A binder for the DUF6957 domain-containing protein from Pseudomonadaceae faces a mixed chemical problem. The site combines aliphatic and aromatic side chains, which are best shielded from water, with loop backbone and charged groups, which need polar partners if they are buried.

The target sequence: MKLQFLDISGNQKALEIADFLWGKAPAINGTDLSRDEILHELHRRNTTKQYCLVKDWTLVELEMSDEARQHIEADGFVARLIHANEVVEDSAGRFLPGYWVRSSLQQRYEGDGFFETRSTIYVLLGIGRHKKVRDDIVYSIRP

The starting design, a helical minibinder of 69 residues: MREKISKSEVIEIIKELIKIGKRKGKSAARVSSHALSLVRGYVEDNGDEDLFDELVEVVIKELNKVYSD

Predicted structure:
Amino acid sequence: MKLQFLDISGNQKALEIADFLWGKAPAINGTDLSRDEILHELHRRNTTKQYCLVKDWTLVELEMSDEARQHIEADGFVARLIHANEVVEDSAGRFLPGYWVRSSLQQRYEGDGFFETRSTIYVLLGIGRHKKVRDDIVYSIRP
Amino acid sequence: MREKISKSEVIEIIKELIKIGKRKGKSAARVSSHALSLVRGYVEDNGDEDLFDELVEVVIKELNKVYSD
């Protein structure tokens, strides 16, 4: 007997989590600025927020009900976040290099690689992924 | 979590996630980090400290099995 089909007897949830973490998705640009250029840009913005440089990141569009999305938007946020498999540098020392991180919700992002949340600017190094993922999948993994 | 997942189901999810990570060429360290994060999520939703230790053992045993070959 030959086994010719993809073995999908495994847990569908495991496949969805793995696809979120490591699956292919459309590429999007972050920033190619050097660390020094990044620090100069953050200074120019005159912000008191922390910064976190990340690699192997995904801009996650959270899939949720319209009601949940409207609550988020009423609070001044967008249902997007960054999941990054590698922290390069965190200004507050919250995460060591090599740790993974999940941001809180987007407050402001203009596609320039500087992803702003309430407390932190996540600086998205190089190329990342852009992916729509159900919120229950994203939040099933806790730091 | 939005849906309740049984202990036997989460154990299966953990094992499959580790196997998938290995197949995709991810290091044991990275797969371990994400598998343990899945354990933390499940335990927080179910509130059982003894469960945490049990599920960590599942991760360790499966990592050793999968990455020993």
């Amino acid at each position: 007997m030959k086994l010719q089909f993809l073995d999908i007897s495994g847990n569908q949830k495991a496949l969805e989590i793995a696809d979120f973490l490591w699956g292919k998705a459309p590429a999007i640009n972050g920033t190619d600025l050097s660390r020094d250029e990044i620090l100069h840009e953050l200074h120019r913005r005159n912000t008191t927020k922390q910064y976190c440089l990340v690699k192997d990141w995904t801009l996650v569009e959270l899939e949720m009900s319209d009601e949940a999305r409207q609550h988020i938007e009423a609070d001044g946020f967008v249902a997007r976040l960054i999941h990054a498999n590698e922290v390069v540098e965190d200004s507050a020392g919250r995460f060591l290099p090599g740790y993974w991180v999940r941001s809180s919700l987007q407050q402001r992002y203009e596609g320039d690689g500087f992803f702003e949340t309430r407390s932190t600017i996540y600086v998205l190094l190089g190329i990342g992924r852009h992916k729509k993922v159900r919120d229950d999948i994203v939040y099933s993994i806790r730091p | 979590m939005r849906e309740k997942i049984s202990k036997s189901e989460v154990i299966e999810i953990i094992k499959e996630l580790i196997k998938i990570g290995k197949r995709k060429g991810k290091s044991a360290a990275r797969v371990s980090s994400h598998a343990l994060s899945l354990v933390r999520g499940y335990v927080e939703d179910n509130g059982d400290e003894d469960l945490f230790d049990e599920l960590v053992e599942v991760v360790i045993k499966e990592l050793n099995k999968v990455y020993s070959d």

All structures and binding effects here are computed rather than measured, so they may be mistaken. Each step makes mutations in the best design so far, called the reference. Mutations always belong to the binder.

## Step 1: K26I and S33R

It seems from the prediction that the K26I/S33R variant binds the target more strongly than the starting design.

In the binder's loop, isoleucine lies against the target's W22, as lysine did. On helix 2, S33 only grazed the target's W100, whereas the longer arginine hydrogen-bonds to the backbone of G98 and rests on Y99. Either the greasier loop or the added reach could be responsible. Both mutations carry forward.

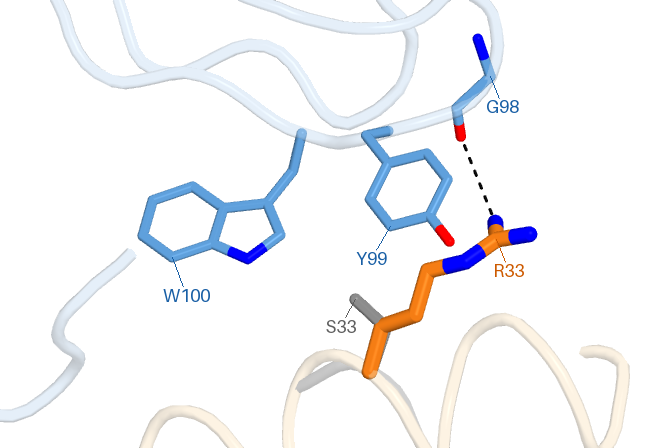
S33R beside target G98, Y99 and W100, with the old side chain gray, the new one orange and target residues blue. The close-ups each come from a single predicted structure, whose polar contacts are dashed; the text goes by what most predictions agree on, which may be fewer bonds.

## Step 2: E16Q and D45N

From what the model says, E16Q with D45N likely diminishes binding sharply.

On helix 1, E16 sat against the target's N11 and A14, which glutamine only brushes. On helix 2, D45 formed a salt bridge with the target's R142, while asparagine finds no lasting partner. Both swaps preserve size but remove a negative charge, so electrostatics may matter. The reference stands.

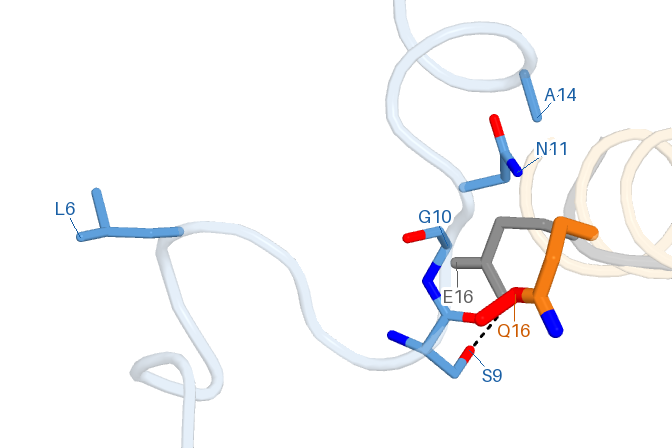
E16Q near target S9, N11 and A14.

## Step 3: L38M and E44H

Carrying L38M and E44H, the design is predicted to be a much weaker binder than the reference.

Both sit on helix 2. Methionine keeps leucine's contact with the target's I17, but histidine reduces the salt bridge with R142 to a hydrogen bond. The binder's S37 also loses its contact with the target's I141 and its backbone-to-backbone bond with R142, suggesting that the helix sits differently. Neither mutation is kept.

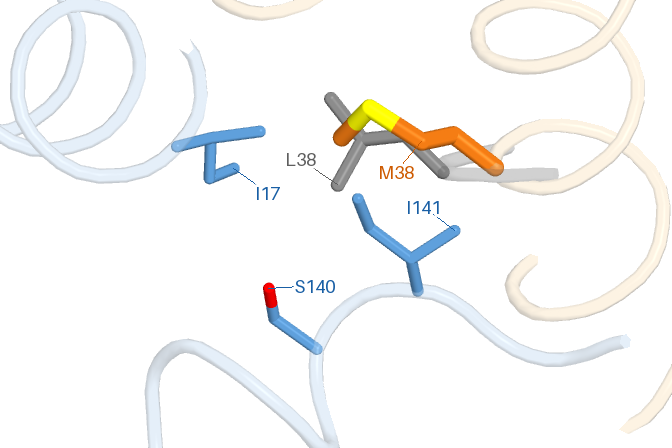
L38M with target I17, S140 and I141.

## Step 4: S37A and E44D

Where S37A and E44D are made, the binder's predicted affinity climbs.

Alanine gives up serine's side-chain hydrogen bonds, yet still nestles against the target's W100 and I141 and keeps the backbone-to-backbone bond with R142. The hydroxyl therefore looks dispensable in this largely nonpolar spot. At position 44, aspartate holds the salt bridge to R142 with a shorter, less flexible side chain. This variant becomes the reference.

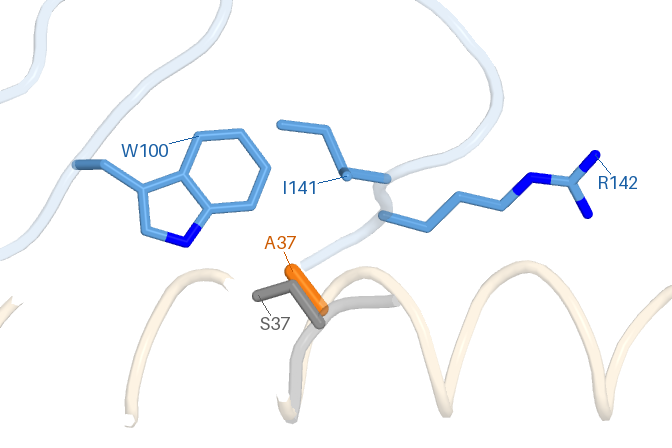
S37A among target W100, I141 and R142.

## Step 5: R2I, I26M and R30V

In the model, the R2I/I26M/R30V variant seems to bind less strongly than the reference.

Near the binder's N-terminus, R2 had a salt bridge to the target's D136, and R30 on helix 2 paired with the target's D56 and E86. Their replacements cannot do this: I2 meets the target's S140 and V30 skims W22. M26 touches W22 as isoleucine did. Lost charge pairing is a plausible cause, and the mutations are dropped.

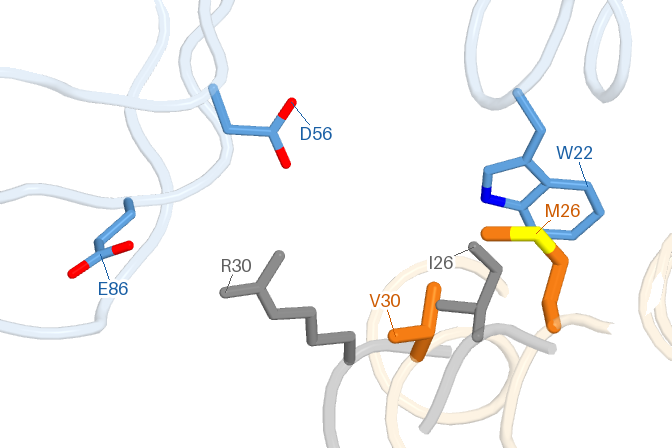
R30V and I26M with target W22, D56 and E86.

## Step 6: V10A and Y42I

According to the model, V10A with Y42I likely enhances binding.

Neither position 10 on helix 1 nor position 42 on helix 2 has a steady target contact, before or after. Elsewhere, the binder's H34 gains packing and a hydrogen bond with the target's W22. The helices may settle differently, but direct contacts do not explain the gain. Both mutations join the reference.

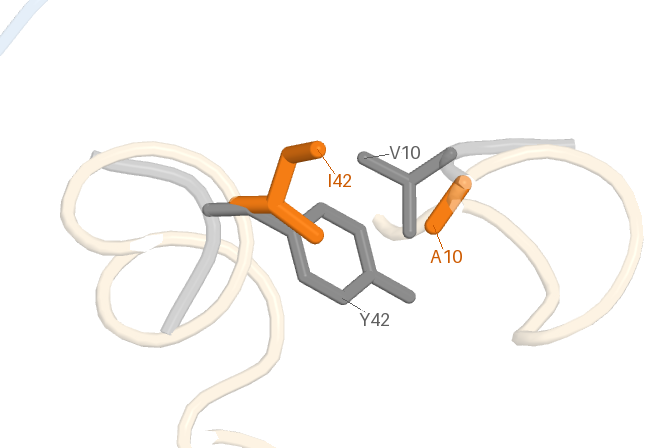
Y42I and V10A, with no target residue close enough to draw.

## Step 7: S27P and V58A

With S27P and V58A, the modelled design probably binds about as well as the reference.

Position 27 lies in the loop and position 58 on helix 3, and neither engages the target in either form. The loop apparently tolerates a rigid proline. With no clear gain, the reference stays.

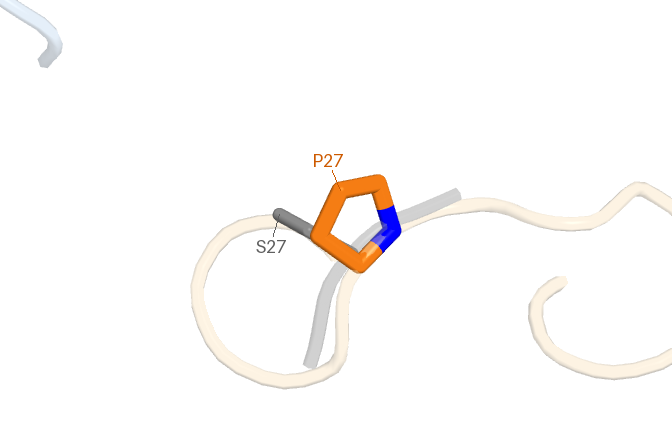
S27P, with no target residue near enough to show.

## Step 8: E9H and G21F

Where E9H and G21F are introduced, computed affinity falls steeply.

Both are on helix 1. Histidine loses a faint contact with the target's S9. Phenylalanine reaches the target's A18, L21 and W22, where glycine only grazed W22, but the binder's L17 and K24 lose their hold on that tryptophan. The ring may be wedging apart surfaces that already fit, a reminder that new contacts can cost old ones. The pair is discarded.

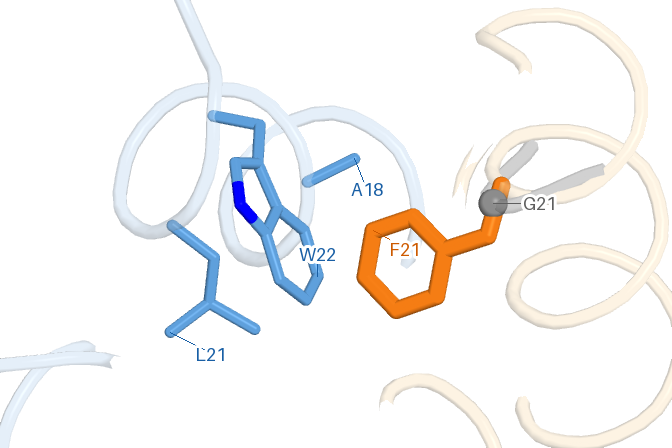
G21F beside target A18, L21 and W22.

## Step 9: V31L and A37K

The V31L/A37K variant appears, by prediction, to bind far less strongly than the reference.

On helix 2, leucine retains valine's contact with the target's W22. Lysine stretches to the target's P143, but forfeits alanine's contact with I141 and the backbone bond to R142. The binder's R33 also lets go of the target's G98. A long, charged side chain probably fits poorly where the backbones approach so closely. The reference is unchanged.

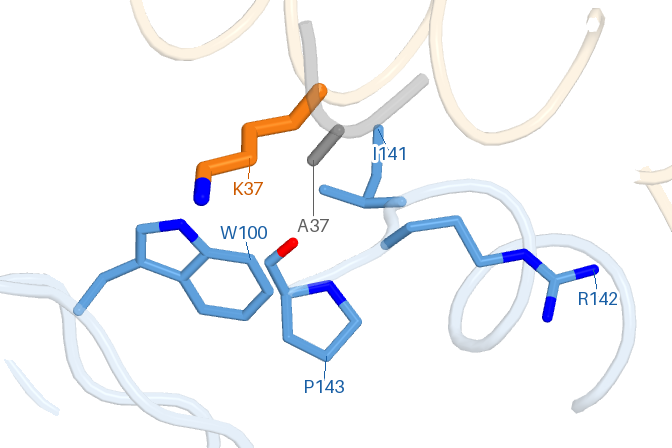
A37K with target W100, I141, R142 and P143.

## Step 10: G21F and D45Q

The model suggests that G21F with D45Q greatly diminishes binding.

In the reference, G21 lies just within reach of the target's W22, and D45 pairs with R142. The variant cannot be placed reliably on the target, so its contacts are unknown. Crowding at 21 and lost charge at 45 would both echo earlier steps. Neither mutation is retained.

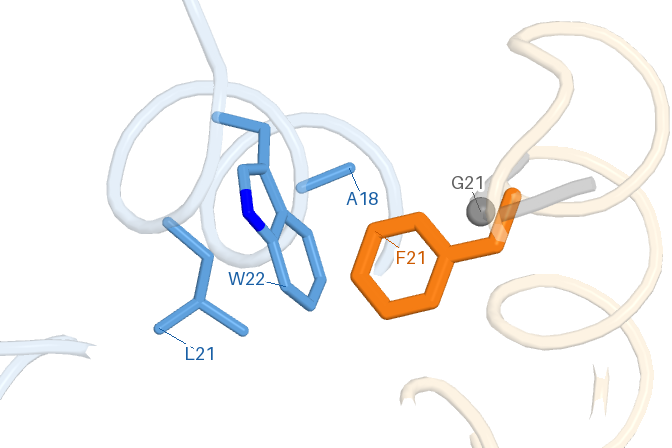
G21F shown with target A18, L21 and W22.

## Step 11: R2L, L17K and K24E

Carrying R2L, L17K and K24E, the design is expected to be a far weaker binder than the reference.

No trustworthy arrangement of the complex emerges here either. Previously, the binder's R2 touched the target's D136, K24 lay along W22, and L17 on helix 1 fitted against the target's I17, A18 and W22. Pushing a lysine charge into that hydrophobic patch is the likeliest problem, though it is not tested alone. The reference holds.

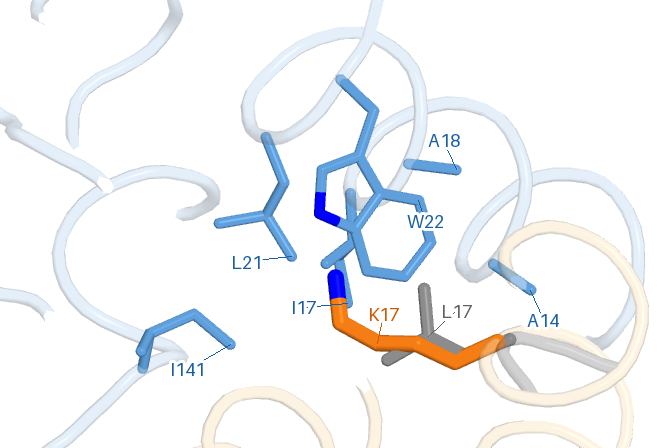
L17K, laid onto the earlier design's pose, near target I17, A18, L21 and W22.

## Step 12: E16A, H34W and R40L

With E16A, H34W and R40L in place, modelled affinity rises.

On helix 2, tryptophan gives up histidine's hydrogen bonds to the target's W22 and N85. It keeps contact with L21, W22 and W100 and extends to H83 and I141, so the larger ring plausibly fills this hydrophobic hollow better. The binder's R33 gains a hydrogen bond to the backbone of the target's N85.

Other contacts thin out: A16 touches the target's N11 but no longer A14, L40 only skims R142, and the binder's R30 loses its salt bridges. Credit cannot be divided, and all three mutations carry forward.

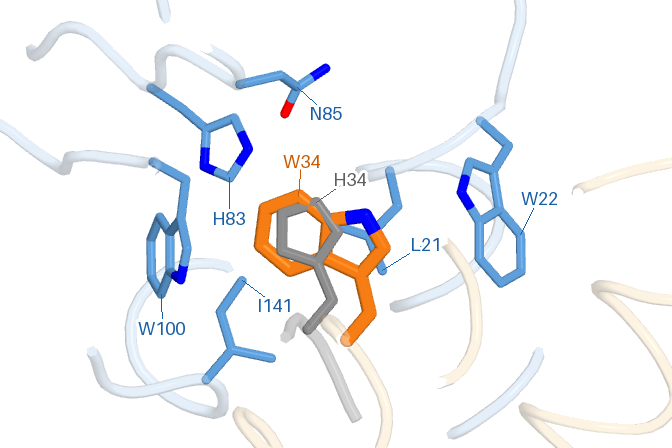
H34W among target L21, W22, H83, N85, W100 and I141.

## Step 13: I20Q and D44A

It seems from the prediction that the I20Q/D44A variant binds about as strongly as the reference.

On helix 1, glutamine keeps isoleucine's contacts with the target's L15 and A18 but loses I8, A14 and W22. Alanine at 44 touches the target's R142 without a salt bridge. The contacts do not explain why these losses cost so little, but that bridge appears not to be essential. The reference remains.

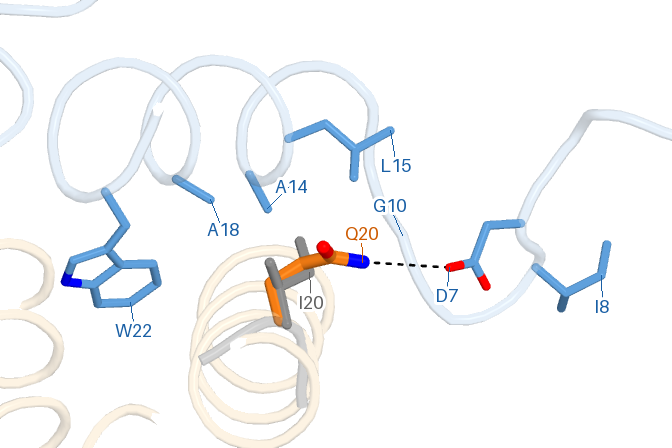
I20Q near target I8, A14, L15, A18 and W22.

## Step 14: L38I and D44T

From what the model says, L38I with D44T likely weakens binding severely.

Isoleucine still meets the target's I17, and threonine touches R142 without pairing charges. The binder's A37 loses the target's I141. Since alanine was tolerated at 44, the missing salt bridge is an incomplete explanation. Both new residues branch close to the backbone, which may strain or shift helix 2. Neither is adopted.

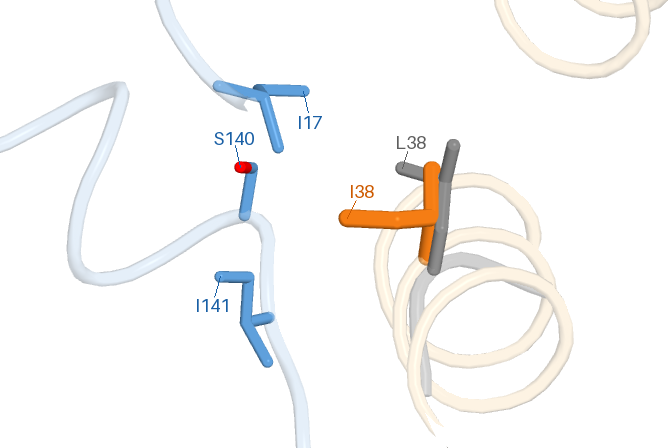
L38I beside target I17, S140 and I141.

## Step 15: A37F and D45P

Bearing A37F and D45P, the design is predicted to bind much more weakly than the reference.

Phenylalanine keeps the contact with the target's I141 and the backbone bond to R142, and adds W100 and P143. D45 has no steady contact in this reference, nor does proline, but the neighboring D44 loses its salt bridge. Proline may distort helix 2, and bulk at 37 may contribute. Both are set aside.

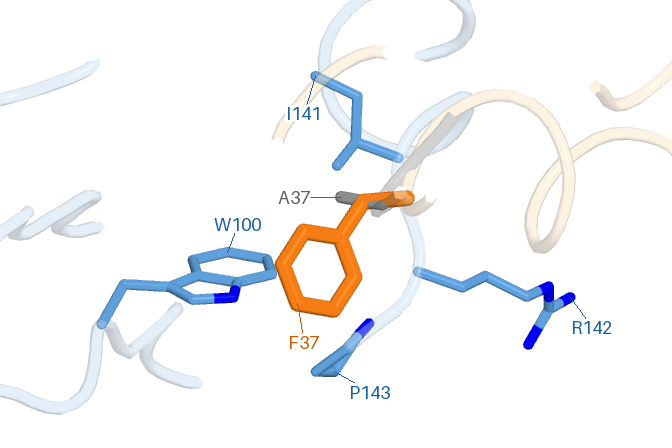
A37F with target W100, I141, R142 and P143.

## Step 16: A37V and D45N

Where A37V and D45N are made, expected affinity drops a long way.

Valine contacts the target's W100, I141 and R142, but alanine's backbone bond to R142 disappears, perhaps because the branched side chain holds the chains apart. Position 45 has no lasting target contact in either form, although its charge could act at a distance. The reference is kept.

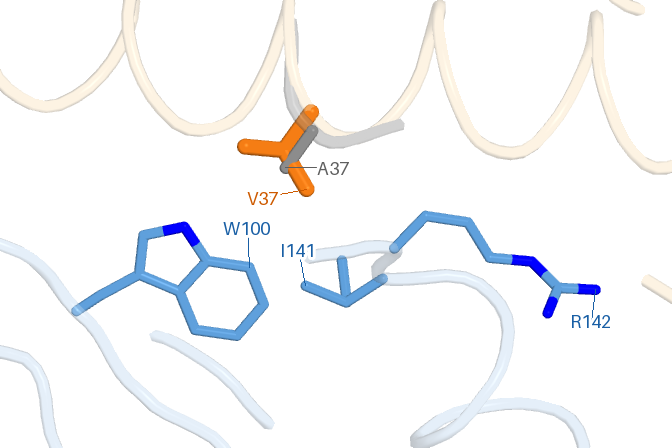
A37V among target W100, I141 and R142.

## What this target wants

The best design comes from step 12 and carries V10A, E16A, K26I, S33R, H34W, S37A, R40L, Y42I and E44D. It is predicted to bind far better than the start, with a confidently modelled interface.

Its sequence: MREKISKSEAIEIIKALIKIGKRKGISAARVSRWALALVLGIVDDNGDEDLFDELVEVVIKELNKVYSD

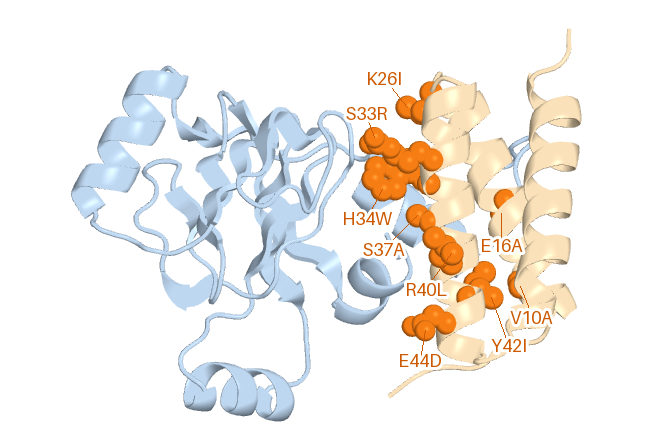
The whole final complex, with the target pale blue, the binder pale orange and side chains that differ from the start as orange spheres.

The predictions favor a hydrophobic face over the target helix running from K13 to W22. The binder supplies it with I13, L17, I20 and L38, while K24, I26 and V31 gather around the target's W22. On helix 2, the favored design has a large aromatic at 34, an arginine at 33 that reaches target backbone, and a small alanine at 37 that permits the backbone bond to the target's R142. Aspartate at 44 pairs with that arginine, although a variant with alanine there and glutamine at 20 fares about as well.

The predictions disfavor charge at 17, bulk at 21, large or branched residues at 37, and even conservative replacements for L38. Every variant that replaces D45 also fares much worse, despite its lack of a steady contact in the best design. Because mutations always came in groups, each of these single-position preferences remains an inference.